# Substitutions in a minibinder against a Roadblock/LC7 domain protein

The surface covered by this 64-residue binder was mostly helical, with a stretch of β-strand alongside. It belonged to a Roadblock/LC7 domain-containing protein from Nocardioidaceae, and it combined glycines and aliphatic side chains with acidic residues and a cluster of arginines. All structures and binding outcomes here were computed, and none was measured experimentally.

Target sequence: MTESAQPLIDSSSFAPGPVIWEDDIWVLARHDAGGALGLSLLHREPEGLGQLDDDHASQLGRIGNRIIRIIEHLPEAGTVALGRIAGERVCLTFEVTGVPEERLHDVATKLANWGGEARV

Starting binder: SEEEEDEEVERILREKFSPEELESMLSRVKKVFPKISTPGAYSFVLLFDIAGNVEGNLRLLESQ

Initially, the binder's third helix lay across target Leu60, Gly61, Gly64, Asn65, Ile68 and Leu82. The preceding loop reached from target Leu49 to Ser58, while acidic residues on the first helix paired with target Arg62, Arg66 and Arg69. Each trial was built on the best design so far, called the current lead. Substitutions always refer to the binder.

## Trial 1: Ser43Asn, Phe44Met, Leu47Met

Ser43Asn, Phe44Met and Leu47Met together were predicted to bind better than the starting design. All sat on the third helix. Asn43 kept serine's backbone hydrogen bond to target Asn65 and added a further hydrogen bond to it. Met44 covered target Leu60 and Gly61 as phenylalanine had, while Met47 gave up target Leu82 and reached Leu92. The individual contributions could not be separated, and all three were carried forward.

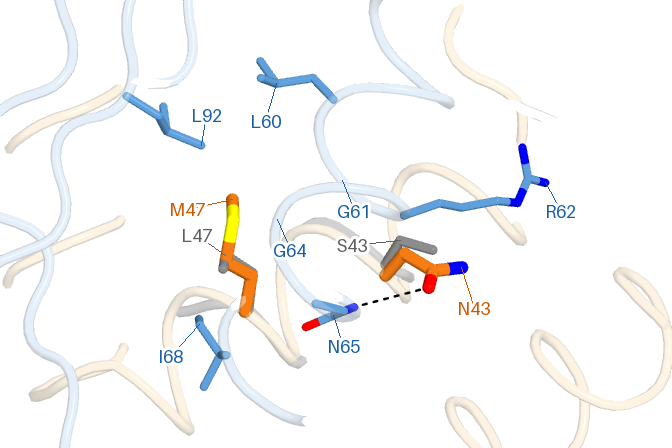
Leu47Met and Ser43Asn near target Gly61, Asn65 and Leu92, with old side chains in gray, new ones in orange and target residues in blue. Each close-up shows one of several predicted models, with close polar atoms joined by dashes; only those that persist from model to model count as bonds in the text.

## Trial 2: Glu5Tyr, Glu8Asp, Ser37Arg

The Glu5Tyr, Glu8Asp and Ser37Arg variant showed far poorer predicted binding. On the first helix, Tyr5 traded a salt bridge with target Arg66 and contacts with Trp114 for contacts with Asn65 and Arg69. The shorter Asp8 lost the salt bridge to target Arg69. In the loop, Arg37 moved its backbone hydrogen bond from target Ser58 to Asp54, and the whole binder shifted. The lost charge pairs plausibly contributed.

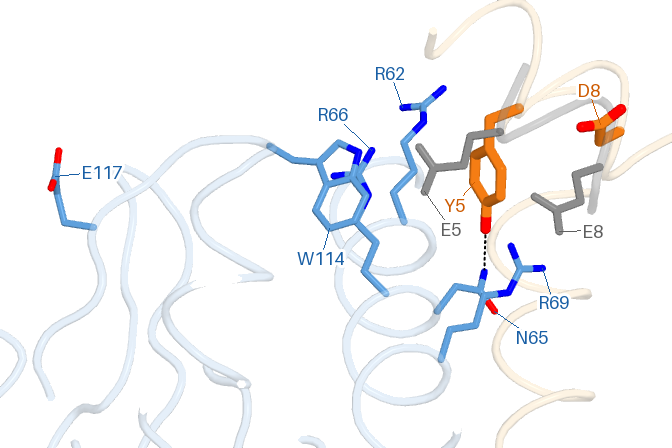
Glu5Tyr and Glu8Asp near target Asn65, Arg66, Arg69 and Trp114.

## Trial 3: Lys35Gly

After Lys35Gly, the binder was predicted to hold the target more loosely than the current lead did. This loop lysine had rested against target Asp54, whereas glycine offered a backbone hydrogen bond. Binder Phe48 and Leu60 also lost touch with target Ile85. Removing a positive charge beside an aspartate, or making the loop more flexible, may have been the cost.

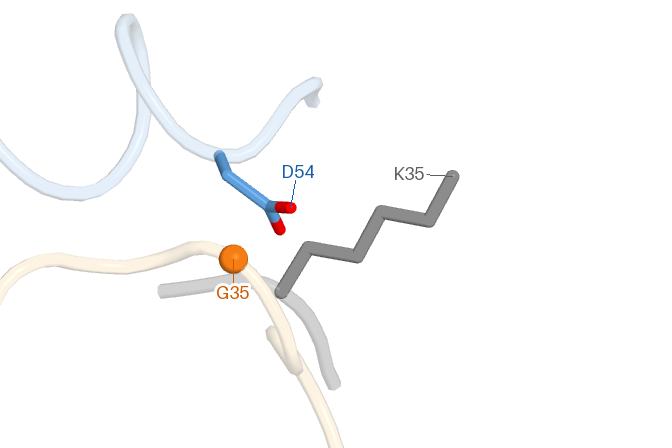
Lys35Gly beside target Asp54.

## Trial 4: Met44His

With Met44His in place, predicted binding was weaker than for the current lead. Methionine had covered target Leu60 and Gly61, but histidine sat against Gly61 and Arg62. The binder shifted, separating its Phe33 from target Leu52 and its Ile36 from Ala57. In these surroundings, the rigid, polar ring apparently could not take over methionine's seat.

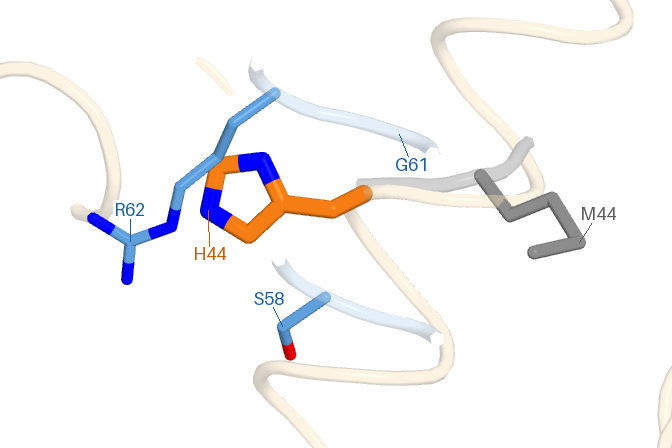
Met44His near target Ser58, Gly61 and Arg62, with the old binder laid onto the new pose.

## Trial 5: Ile50Leu

Once Ile50Leu was made, the predicted interaction was strengthened. At this third-helix position, leucine kept the contact with target Ile68 and added Arg69. Leucine branches farther from the backbone and suits helices better, either of which could have helped. Elsewhere, binder Ser37 hydrogen-bonded to target Asp54 in place of Ser58. Leu50 joined the current lead.

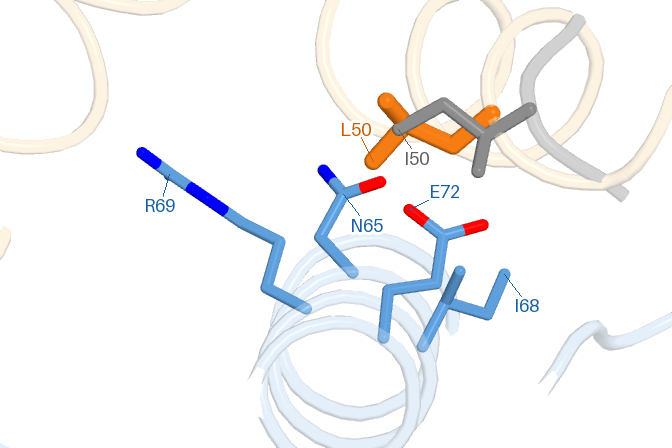
Ile50Leu near target Ile68 and Arg69.

## Trial 6: Ser37Asp

Compared with the current lead, Ser37Asp was predicted to bind worse. The loop serine had hydrogen-bonded to target Asp54 through both backbone and side chain, while aspartate bonded to Ser58 instead. A carboxylate cannot replace a hydroxyl as a donor, and it probably repelled Asp54 too.

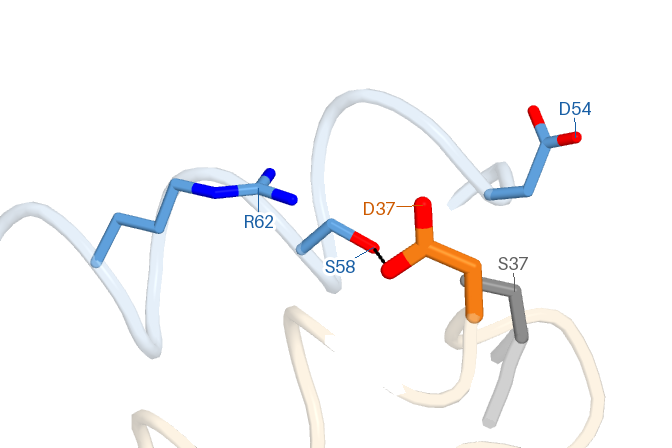
Ser37Asp near target Asp54 and Ser58.

## Trial 7: Ile36Phe, Ser37Asn, Gly40Tyr

The Ile36Phe, Ser37Asn and Gly40Tyr variant showed much poorer computed binding. Phe36 still met target Ala57, but Asn37 lost the bonds to Asp54. Tyr40, replacing a third-helix glycine that only grazed the target, lay over Asp54, Ala57 and Ser58 and bonded to the Asp54 backbone. Meanwhile, binder Val32 and Phe33 left target Leu49 and Leu52, respectively. The added bulk may have pried the loop away.

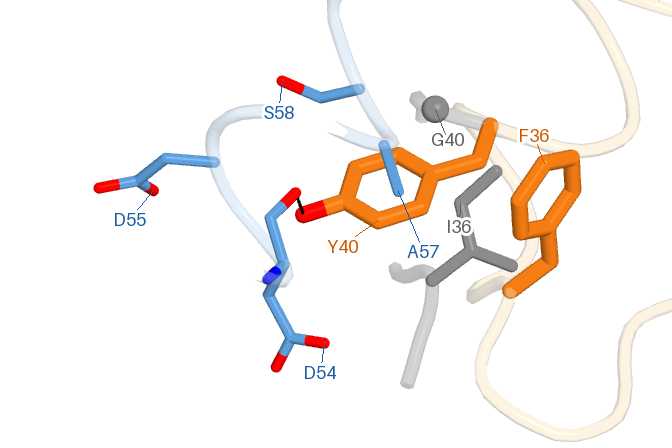
Gly40Tyr and Ile36Phe near target Asp54, Ala57 and Ser58.

## Trial 8: Lys31Arg

After Lys31Arg, the binder was expected to hold on about as tightly as the current lead did. Neither side chain at this second-helix position made a lasting target contact, and the charge was unchanged. Lysine stayed.

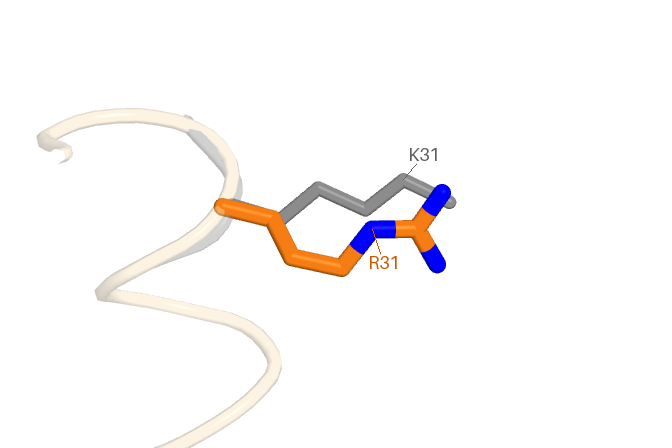
Lys31Arg, with no target residue close enough to be drawn.

## Trial 9: Met44Phe, Ala51Leu, Gly52Phe

With Met44Phe, Ala51Leu and Gly52Phe in place, modelled binding was weaker. Phe44 turned from target Leu60 and Gly61 toward Leu49 and Ala57. Leu51 kept target Leu82 and added Gly83, while Phe52, in the following loop, found no stable partner. Binder Glu8 and Leu50 both lost target Arg69, suggesting that the larger side chains disturbed the fit.

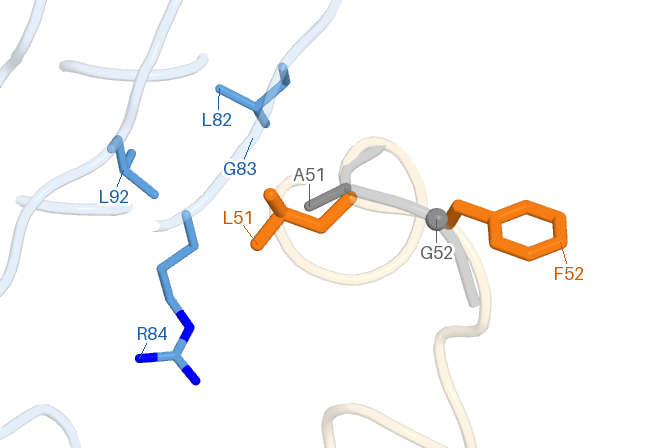
Ala51Leu and Gly52Phe near target Leu82 and Gly83, with the old binder laid onto the new pose.

## Trial 10: Leu50Asp

Once Leu50Asp was made, the predicted interaction was undermined. Aspartate abandoned leucine's contacts with target Ile68 and Arg69 and placed a negative charge near Glu72. Despite the nearby arginine, this site seemed to reward nonpolar contact.

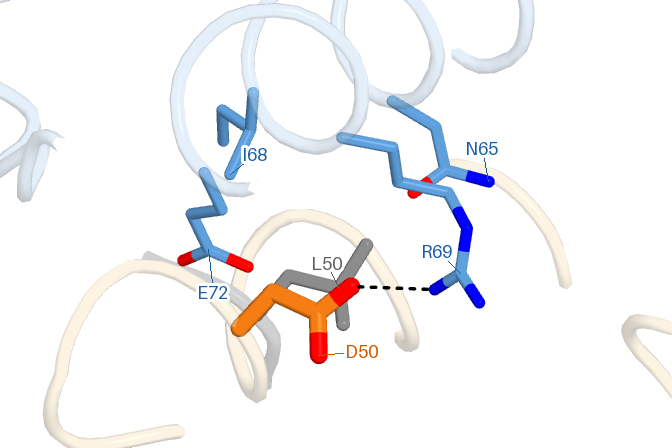
Leu50Asp near target Ile68, Arg69 and Glu72.

## Trial 11: Asp6Tyr, Lys35Arg, Gly40Asn, Met47Ser

Asp6Tyr, Lys35Arg, Gly40Asn and Met47Ser together were predicted to bind far worse than the current lead. The variant could not be placed reliably, so its contacts were unknown. Previously, Asp6 had paired with target Arg62, Lys35 had touched Asp53, Gly40 had grazed Ser58, and Met47 had covered Gly61, Gly64 and Leu92. Losing both a salt bridge and a central hydrophobic side chain was a plausible cause.

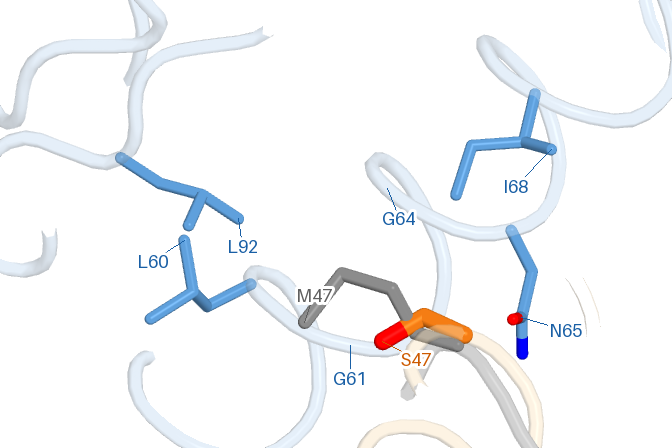
Met47Ser near target Gly61, Gly64 and Leu92, with the variant laid onto the earlier design's pose.

## Trial 12: Phe33Val, Pro39Ala, Met44His, Leu46Met

The Phe33Val, Pro39Ala, Met44His and Leu46Met variant showed better predicted binding. In the loop, Val33 kept target Leu49 but released Leu52, Ala57 and Leu60. Position 39 remained off the interface, and Met46 met target Asn65 as leucine had. His44 now retained target Leu60 and Gly61 and hydrogen-bonded to the Ala57 backbone.

Histidine alone had been unfavorable in trial 4, so context evidently mattered. The smaller Val33 may have made room for it, although no variant tested that pair alone. All four were carried forward, even though binder Glu8 lost its salt bridge to target Arg69.

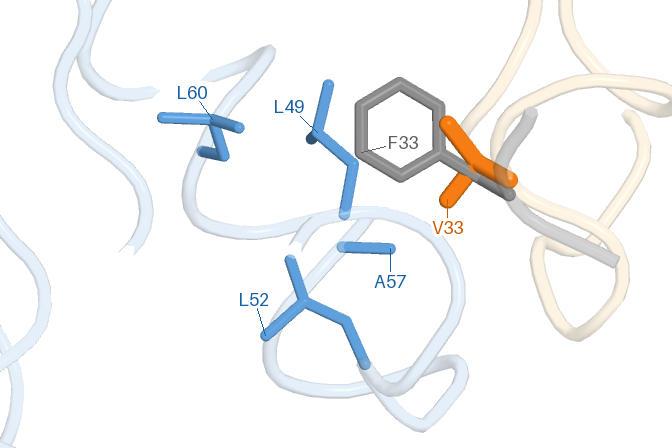
Phe33Val near target Leu49, Leu52, Ala57 and Leu60.

## Trial 13: Glu5Gln, Lys35Phe, Gln64Val

After Glu5Gln, Lys35Phe and Gln64Val, the predicted hold on the target was far looser. Gln5 touched target Trp114 but reduced the Arg66 salt bridge to a hydrogen bond. Phe35 moved from target Leu52 and Asp53 to Asp54, and the C-terminal position 64 remained peripheral. Binder Asn43 and Met47 also lost their backbone hydrogen bonds to target Asn65. Poorer charge matching and a less well seated helix may both have mattered.

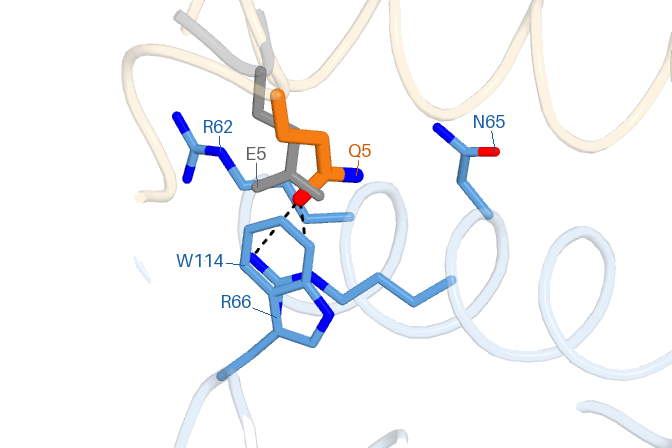
Glu5Gln near target Arg66 and Trp114.

## Trial 14: Met47Leu

With Met47Leu in place, predicted binding was about the same as for the current lead. Leucine kept target Gly64, Leu82 and the backbone bond to Asn65, exchanging Leu92 for Ile68. Either aliphatic side chain seemed adequate, and methionine stayed.

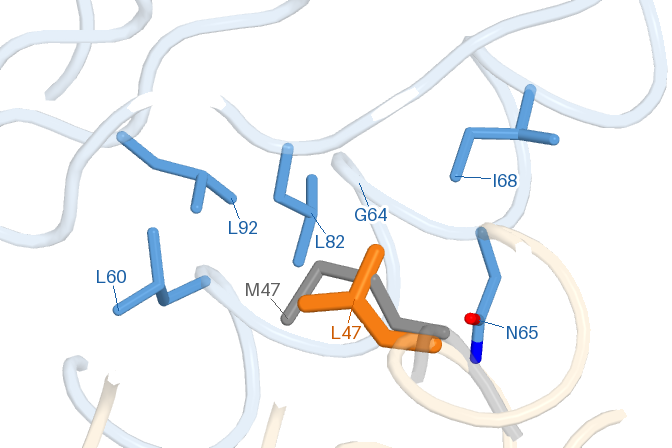
Met47Leu near target Gly64, Ile68, Leu82 and Leu92.

## Trial 15: Leu50Ala

Once Leu50Ala was made, the predicted interaction was severely undermined, and no dependable bound arrangement emerged. Leucine had spanned target Asn65, Ile68 and Arg69, which a methyl group was presumably too small to cover.

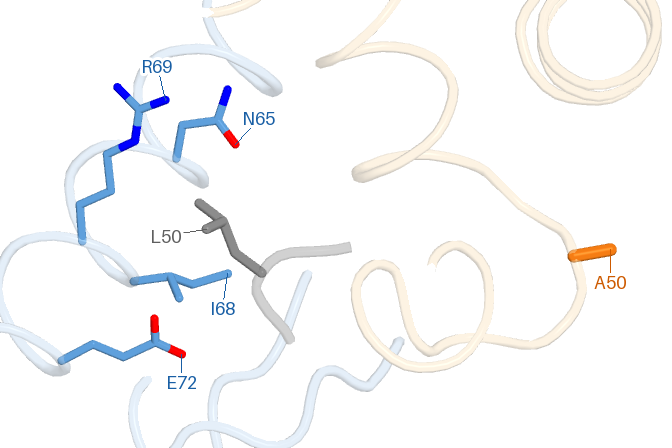
Leu50Ala near target Asn65, Ile68 and Arg69, with the variant laid onto the earlier design's pose.

## Trial 16: Tyr42Leu, His44Ala, Met47Phe

Against the current lead, Tyr42Leu, His44Ala and Met47Phe were predicted to bind far worse. Position 42 stayed off the interface. Ala44 lost target Ala57 and Leu60 and only brushed Gly61. Phe47 spread onto target Gly61, Asn65 and Ile68, but both its backbone and that of Asn43 stopped bonding to Asn65. The broader contact apparently did not compensate for these losses.

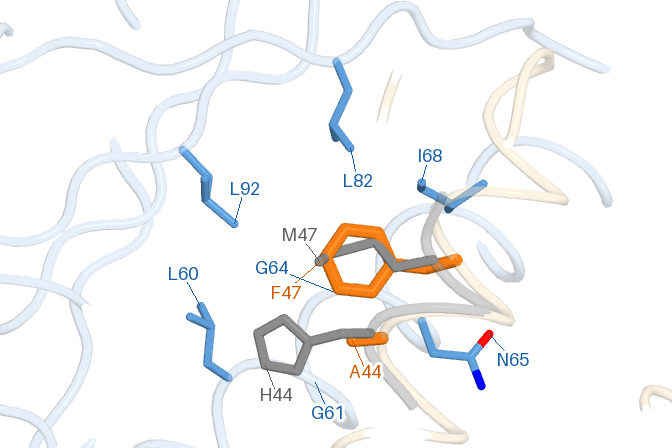
Met47Phe and His44Ala near target Leu60, Gly61, Asn65 and Ile68.

## What this target wants from a binder

The best design came from trial 12, with a confidently modelled interface and far better predicted binding than the start. It carried Phe33Val, Pro39Ala, Ser43Asn, Phe44His, Leu46Met, Leu47Met and Ile50Leu.

Final binder: SEEEEDEEVERILREKFSPEELESMLSRVKKVVPKISTAGAYNHVMMFDLAGNVEGNLRLLESQ

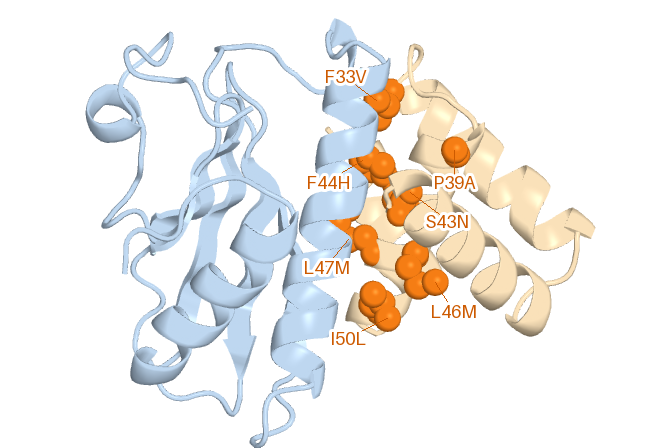
The final complex, with the target in pale blue, the binder in pale orange and side chains that differ from the start as orange spheres.

The predictions favored a third helix seated closely over target Gly61 and Gly64, with binder positions 43 and 47 hydrogen-bonding to Asn65. Methionine or leucine suited position 47, facing target Leu82. Position 50 favored leucine against target Ile68 and Arg69. Position 44 did best when covering target Leu60 and Gly61, with histidine favored only alongside other changes, including Val33.

Around that core, the predictions favored Lys35 and Ser37 beside target Asp53 and Asp54. They also supported acidic residues at binder positions 5 and 6, facing target Arg66 and Arg62, though that evidence came only from combined substitutions.

The clearest predicted liabilities were alanine or aspartate at 50, aspartate at 37 and glycine at 35. Combinations that added aromatic bulk at 36, 40, 47 or 52 also fared poorly, even when the new ring touched more of the target.